The binder covers a patch of the target where two loops run out from neighboring helices, presenting a proline, an asparagine and an arginine beside a group of nonpolar side chains. The target is a bacterial hydrogenase expression/formation protein, and the binder is an antibody Fv. All structures and binding outcomes here come from computation, and none has been measured.

Target sequence: MFPELVQQLITTHHYPLLGESDVSEFINKHPYSVLFFCNDAKLFPETLDVAVILPELMSAFNGRIVPAIISRDDDMKVQRNYGFTTWPSLVFFKEGGYLGTISKVRDWDEYLDEIQTLIMSKPTTPPIKIALSQN

Starting design: VH: EVQLVQSGAEVKKPGSSVKVSCKASGYTFTSDFIHWVRQAPGQGLEWIGEINFEYGITNYNQKFKDRATLTVDKSTSTAYMELSSLRSEDTAVYYCARNDLYISFYPILDIWGQGTLVTVSS VL: DIQMTQSPSSVSASVGDRVTITCKASQGIGIYRAWYQQKPGKSPKLLIYAGDNLASGVPSRFSDSGSGTDFTLTISSLQPEDFATYFCQQTLFSPPTFGGGTKVEIK

Predicted structure:
Amino acid sequence: MFPELVQQLITTHHYPLLGESDVSEFINKHPYSVLFFCNDAKLFPETLDVAVILPELMSAFNGRIVPAIISRDDDMKVQRNYGFTTWPSLVFFKEGGYLGTISKVRDWDEYLDEIQTLIMSKPTTPPIKIALSQN
Amino acid sequence: EVQLVQSGAEVKKPGSSVKVSCKASGYTFTSDFIHWVRQAPGQGLEWIGEINFEYGITNYNQKFKDRATLTVDKSTSTAYMELSSLRSEDTAVYYCARNDLYISFYPILDIWGQGTLVTVSS
Amino acid sequence: DIQMTQSPSSVSASVGDRVTITCKASQGIGIYRAWYQQKPGKSPKLLIYAGDNLASGVPSRFSDSGSGTDFTLTISSLQPEDFATYFCQQTLFSPPTFGGGTKVEIK
Repeated sequence: MFPELVQQLITTHHYPLLGESDVSEFINKHPYSVLFFCNDAKLFPETLDVAVILPELMSAFNGRIVPAIISRDDDMKVQRNYGFTTWPSLVFFKEGGYLGTISKVRDWDEYLDEIQTLIMSKPTTPPIKIALSQN
Repeated sequence: EVQLVQSGAEVKKPGSSVKVSCKASGYTFTSDFIHWVRQAPGQGLEWIGEINFEYGITNYNQKFKDRATLTVDKSTSTAYMELSSLRSEDTAVYYCARNDLYISFYPILDIWGQGTLVTVSS
Repeated sequence: DIQMTQSPSSVSASVGDRVTITCKASQGIGIYRAWYQQKPGKSPKLLIYAGDNLASGVPSRFSDSGSGTDFTLTISSLQPEDFATYFCQQTLFSPPTFGGGTKVEIK
């Protein structure tokens, strides 16, 4: 169950809600994508700040980065593949490959600079040694 | 191979509007951006705006934001550029062009339509 | 808007000559630039993007070199089919902007 501000990303902005089985198809379908890991906003209140700013960030990149929300049920299952232990997190991909993670909240200029750096990077292995290949 | 085929030349009076079509053939990817660029006779290239083909997200050159409208029809793989309140200085060849995000995140225009001459005269 | 100043506006050269076309950006744009060729009556054609990447089917006699503010398109040995107008473009900042063009004439 998501707080209203996160729910608006799905209902008003039409961001896909992904479970664990949906992630591989989504990140390979889009040249550039970002997954939003919310966790419990009562425990991680910065989730609400990121939920507010995420549409503006996507607009700043002219829709070139396609966002999706990770379901509450699958958050922990998907999170282990990318090695972060902090919420909220934005996990960025290029052509299905991991680019990097931005956790907690940033100032606007920091977001733009960090995201621009990530999109110019080559895909790499996430910090945790978890196999991303299923077969 | 993807090709962009534009509608034919138009002659318009000042104050009217023009709508140029750009049909993608061969097939289209969901992540393509279609850009619109014009070239007045004997002059350089001027960017009008872009539209994301899948989601219809637009970004306009500020110079045109009040007069240009970019749209897509996914069912026919066709993008449209409408320019209103036409003036004689809008006489130009109007091009659509593809930005393939698999080639570059930034707007590299790798495939161009053949161009549509729009002539605005009284 | 980023101003792209292209020089020369025209050049007349012989087959086999080395031709250089210079473009200057009003701010640093890194490698986020492209070059286009346009023959009379035709639409532009992508030649080079993101520094030194040749577009598909573009001969190796075309190259890009330089900095994020001053960069050059070089045609190492001019061929008859290279008669065209050439445009630089910056791709980093919105709106993307183009140089004024350089017309290459072959005698």

Residues are numbered sequentially along each chain, without an antibody numbering scheme. At the start, the heavy-chain CDRs gather around the target loops containing P31 and N62 to I65, while light-chain CDR-L1 reaches target M120 on a helix.

## Design 1: heavy-chain F105->L

Heavy-chain F105, in CDR-H3, nestles against target Y32, F61, R64, I65 and I119, and its backbone hydrogen-bonds to R64. With leucine here, the design scores far below the start, which remains the running best.

The variant has no reliable binding pose, so its contacts cannot be read. Leucine is also nonpolar, but it probably cannot fill the space or meet the target's aromatic residues as a broad, flat ring does.

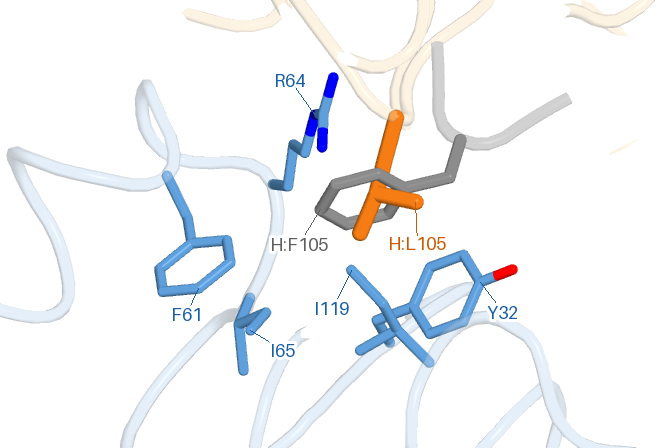
Heavy-chain F105->L is shown with the old side chain in gray, the new one in orange, and target Y32, F61, R64, I65 and I119 in blue. Each close-up shows one of several predicted models, with close polar atoms joined by dashes; the text counts only contacts that most of the models share.

## Design 2: heavy-chain L101->R

Arginine replaces heavy-chain L101, a CDR-H3 residue that rests against target P31 and R64. The result is a much poorer predicted binder than the running best.

The prediction does not place this Fv with confidence. A likely reason is that a long, positive side chain suits the nonpolar proline ring poorly and brings a like charge close to target R64.

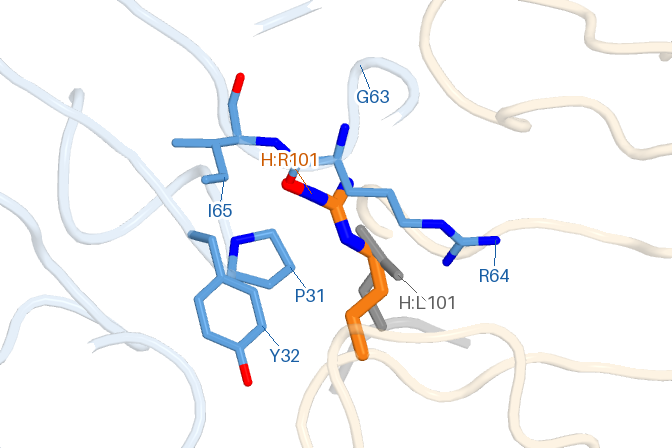
Heavy-chain L101->R appears with target P31, Y32, G63, R64 and I65.

## Design 3: heavy-chain E50->W

In CDR-H2, heavy-chain E50 forms a salt bridge with target R64 and a hydrogen bond with target N62. Changing it to tryptophan is expected to hurt greatly.

No dependable pose emerges. The mutation removes the arginine's charge partner and inserts a bulky ring among polar groups, and either effect could be responsible.

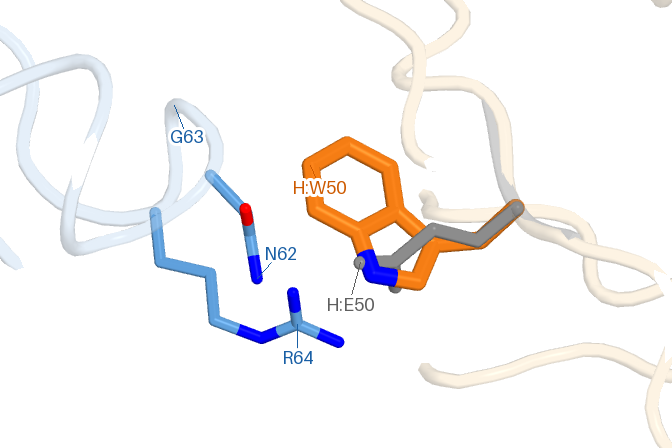
Heavy-chain E50->W is laid onto the earlier pose beside target N62, G63 and R64.

## Design 4: heavy-chain Y55->S

Heavy-chain Y55, also in CDR-H2, only grazes target H30 and V66. The serine variant comes out ahead in the prediction and becomes the running best, so Y55->S carries forward.

The serine makes no lasting contact with the target, which leaves the gain without a direct explanation. Perhaps the large tyrosine costs more to accommodate at the rim than its glancing contacts repay.

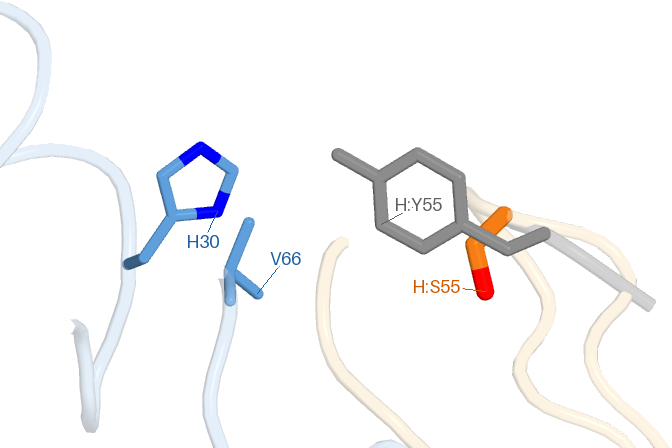
Heavy-chain Y55->S is drawn with target H30 and V66.

## Design 5: heavy-chain E54->D

In the running best, heavy-chain E54 forms a salt bridge with target K29. Aspartate keeps the charge on a side chain one carbon shorter. The two designs come out about level in the prediction, and E54 stays.

The aspartate has no persistent target contact. Losing the bridge at so little cost suggests that it contributes little, as is common for charge pairs that water can reach.

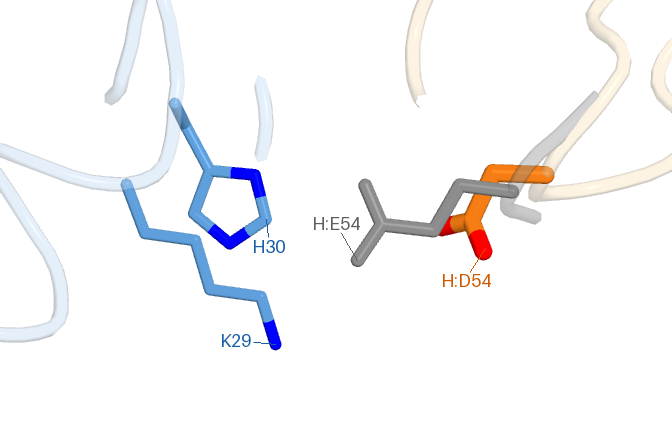
Heavy-chain E54->D is shown near target K29 and H30.

## Design 6: heavy-chain Y106->F

This mutation removes the hydroxyl from heavy-chain Y106 in CDR-H3. The tyrosine hydrogen-bonds to target Q116 in the starting design but only brushes it in the running best. The variant scores far below the running best.

Its pose is uncertain, and so faint a contact does not explain so large a loss. The hydroxyl may help hold CDR-H3 in shape or suit a partly solvated position.

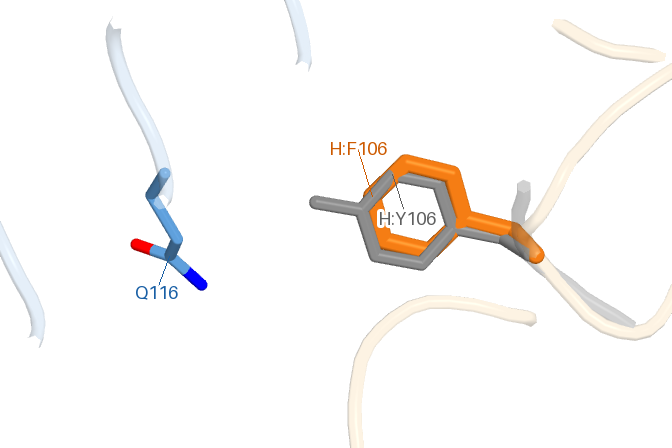
Heavy-chain Y106->F is overlaid on the earlier pose with target Q116.

## Design 7: heavy-chain L101->D

Heavy-chain L101, lying against target P31 and R64, now becomes aspartate, opposite in charge to that arginine. This design comes out far behind in the prediction.

There is no trustworthy pose to inspect. Since both charges fare badly here, the position probably needs nonpolar packing. An arginine has a hydrocarbon stem as well as a charged tip, so its neighbors need not be acidic.

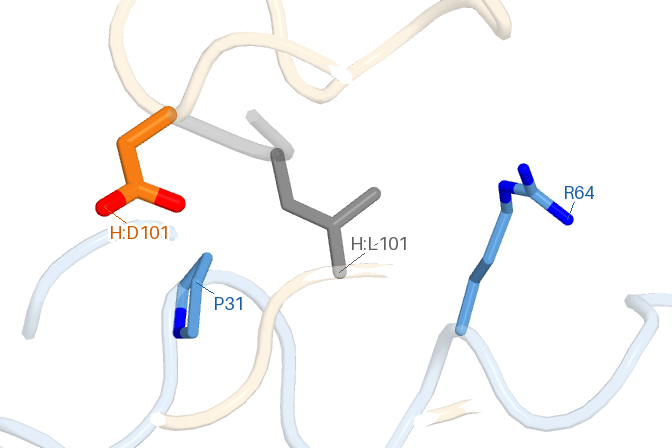
Heavy-chain L101->D is placed on the earlier pose beside target P31 and R64.

## Design 8: heavy-chain S31->D

Heavy-chain S31, in CDR-H1, sits against target P31. Aspartate in its place makes a far poorer predicted binder than the running best.

The modelled Fv finds no convincing position on the target. Pressing a carboxylate against proline would plausibly strip away its water without supplying a partner, and the extra size may also matter.

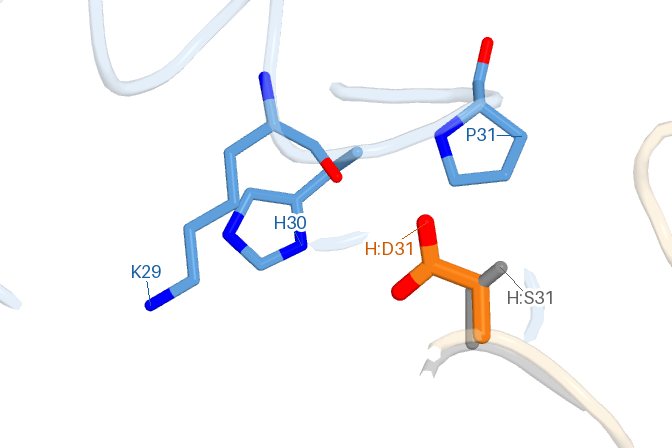
Heavy-chain S31->D is superimposed on the earlier pose with target K29, H30 and P31.

## Design 9: heavy-chain Y102->D

Aspartate takes the place of heavy-chain Y102, the CDR-H3 residue that lies against target P31 and E95. The mutation is expected to hurt severely and is not kept.

The pose shifts, and the aspartate forms a salt bridge with target K94 while sitting near the like charge of E95. Heavy-chain S31 leaves target P31 to touch and hydrogen-bond with E95, and heavy-chain F33 picks up P31. Meanwhile, heavy-chain N59 loses its packing with target N62, as does heavy-chain L101 with target R64. The new bridge apparently cannot make up for the missing ring, the repulsion and the disturbed center.

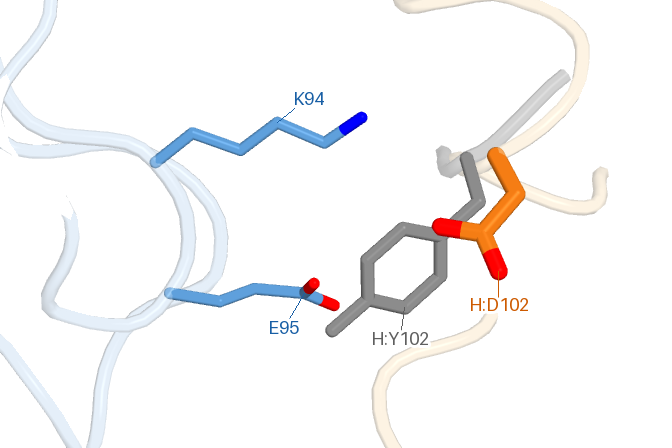
Heavy-chain Y102->D is shown with target K94 and E95, with the old binder laid onto the new pose.

## Design 10: heavy-chain L101->P

Here heavy-chain L101, in contact with target P31 and R64, changes to proline, which is uncharged and compact. The design scores far below the running best.

The proline still meets target P31 but no longer R64, and heavy-chain Y106 regains its hydrogen bond to target Q116. Nonpolar character alone seems insufficient. Leucine's reach probably matters too, and proline may constrain the loop's backbone unfavorably.

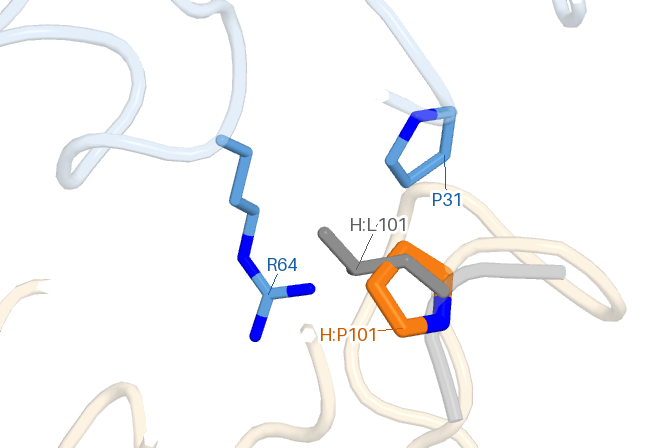
Heavy-chain L101->P appears beside target P31 and R64.

## Design 11: light-chain S94->Q

Light-chain S94, in CDR-L3, has no regular contact with the target. Lengthening it to glutamine gives a better predicted binder, and the new running best carries this mutation along with heavy-chain Y55->S.

The glutamine just reaches target N62. A longer polar side chain may complement the edge of that loop, though the contact is too light to make this a firm explanation.

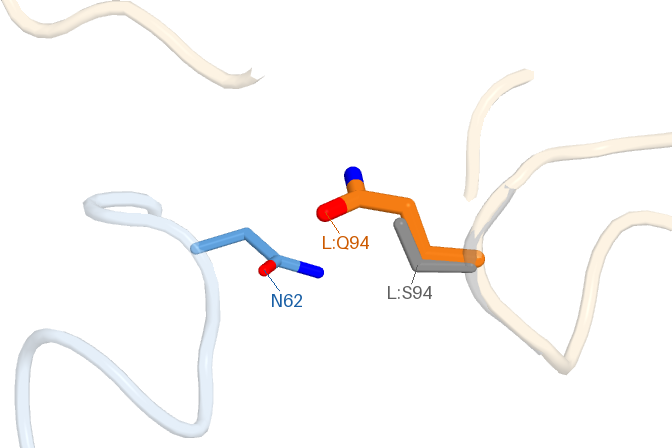
Light-chain S94->Q is drawn with target N62.

## Design 12: heavy-chain Y102->V

Valine, small and nonpolar, replaces heavy-chain Y102 where it leans on target P31 and E95. In the prediction, this design falls far behind the running best.

No pose can be assigned with confidence. Valine has no charge, so repulsion alone cannot account for both this result and that of Y102->D. What they share is the loss of the tyrosine, whose long, flat side chain likely spans this surface as short ones cannot.

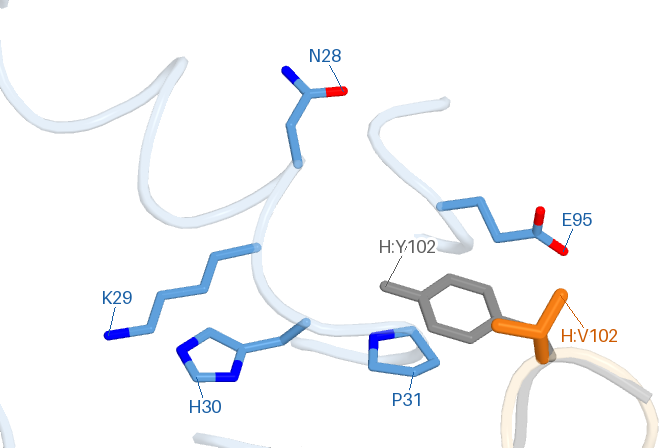
Heavy-chain Y102->V is laid onto the earlier pose with target N28, K29, H30, P31 and E95.

## Design 13: heavy-chain N59->H

In the running best, heavy-chain N59 of CDR-H2 touches target N62 and hydrogen-bonds to its backbone. Swapping it for histidine is expected to hurt a great deal.

The predicted complex is too uncertain to interpret. Histidine can form hydrogen bonds, but a backbone partner has little freedom to adjust, and the larger ring probably misses the distance and angle that the amide provides.

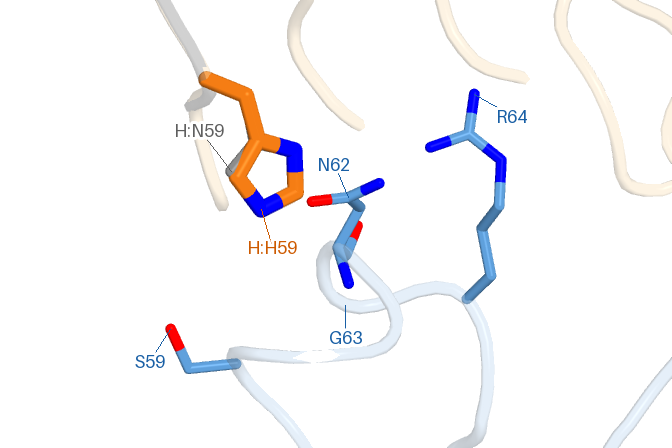
Heavy-chain N59->H is overlaid on the earlier pose near target S59, N62, G63 and R64.

## Design 14: heavy-chain S31->L

Heavy-chain S31, next to target P31, now becomes the larger, nonpolar leucine. This variant scores below the running best, and serine stays.

The leucine makes no stable target contact, and heavy-chain I57 loses touch with target G63. Taken with S31->D, this suggests a spot that suits a small, neutral residue, where added bulk may unsettle contacts some distance away.

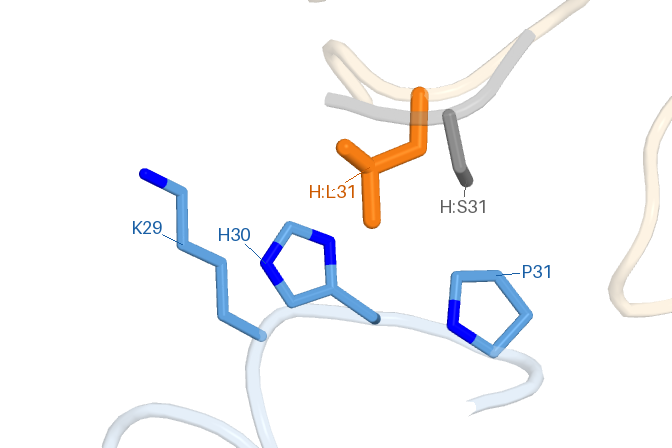
Heavy-chain S31->L is shown with target K29, H30 and P31.

## Design 15: light-chain Y32->L

Light-chain Y32, in CDR-L1, rests on target M120. With leucine there, the design comes out ahead in the prediction and becomes the running best.

The leucine lies against the same methionine, so the contacts alone do not explain the gain. A smaller aliphatic side chain may simply fit the flexible, nonpolar M120 more comfortably.

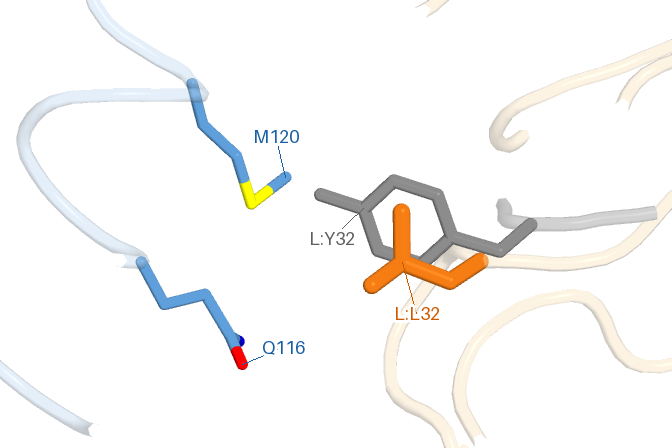
Light-chain Y32->L appears with target Q116 and M120.

## The overall best design

The best design of the series carries heavy-chain Y55->S + light-chain S94->Q + light-chain Y32->L. It is a far better predicted binder than the start, and its interface is modelled with confidence.

Final design: VH: EVQLVQSGAEVKKPGSSVKVSCKASGYTFTSDFIHWVRQAPGQGLEWIGEINFESGITNYNQKFKDRATLTVDKSTSTAYMELSSLRSEDTAVYYCARNDLYISFYPILDIWGQGTLVTVSS VL: DIQMTQSPSSVSASVGDRVTITCKASQGIGILRAWYQQKPGKSPKLLIYAGDNLASGVPSRFSDSGSGTDFTLTISSLQPEDFATYFCQQTLFQPPTFGGGTKVEIK

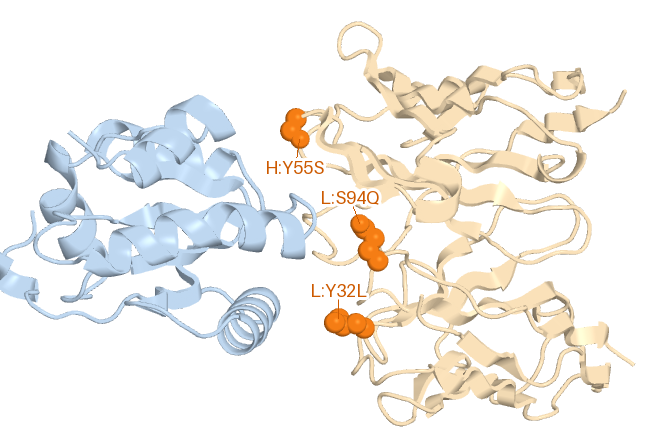
The whole final complex is shown with the target in pale blue, the binder in pale orange, and the side chains that differ from the start as orange spheres.

## What this target wants from a binder

The predictions favor a binder that surrounds target R64 with complementary chemistry. Heavy-chain E50 supplies a negative charge, heavy-chain L101 a nonpolar side chain long enough to span target P31 and R64, and heavy-chain F105 an aromatic ring among target Y32, F61, I65 and I119. Heavy-chain F33 and N99 also contact the arginine, though no mutation tests them.

Around that center, the preferred heavy-chain residues are a small, neutral S31 and a full-sized Y102 against target P31, and the amide of N59 at the backbone of target N62. Heavy-chain Y106 is best left with its hydroxyl, despite its scant contact. At the rim, the predictions favor serine at heavy-chain 55, glutamine at light-chain 94, and leucine at light-chain 32, which sits on target M120 together with light-chain I31. Either acidic residue serves at heavy-chain 54.

The predictions argue against charge beside target P31, proline at heavy-chain 101, smaller substitutes for the rings at heavy-chain 102 and 105, and bulky replacements for the polar residues facing target N62 and R64. They give little reason to trade central packing for a salt bridge at the edge.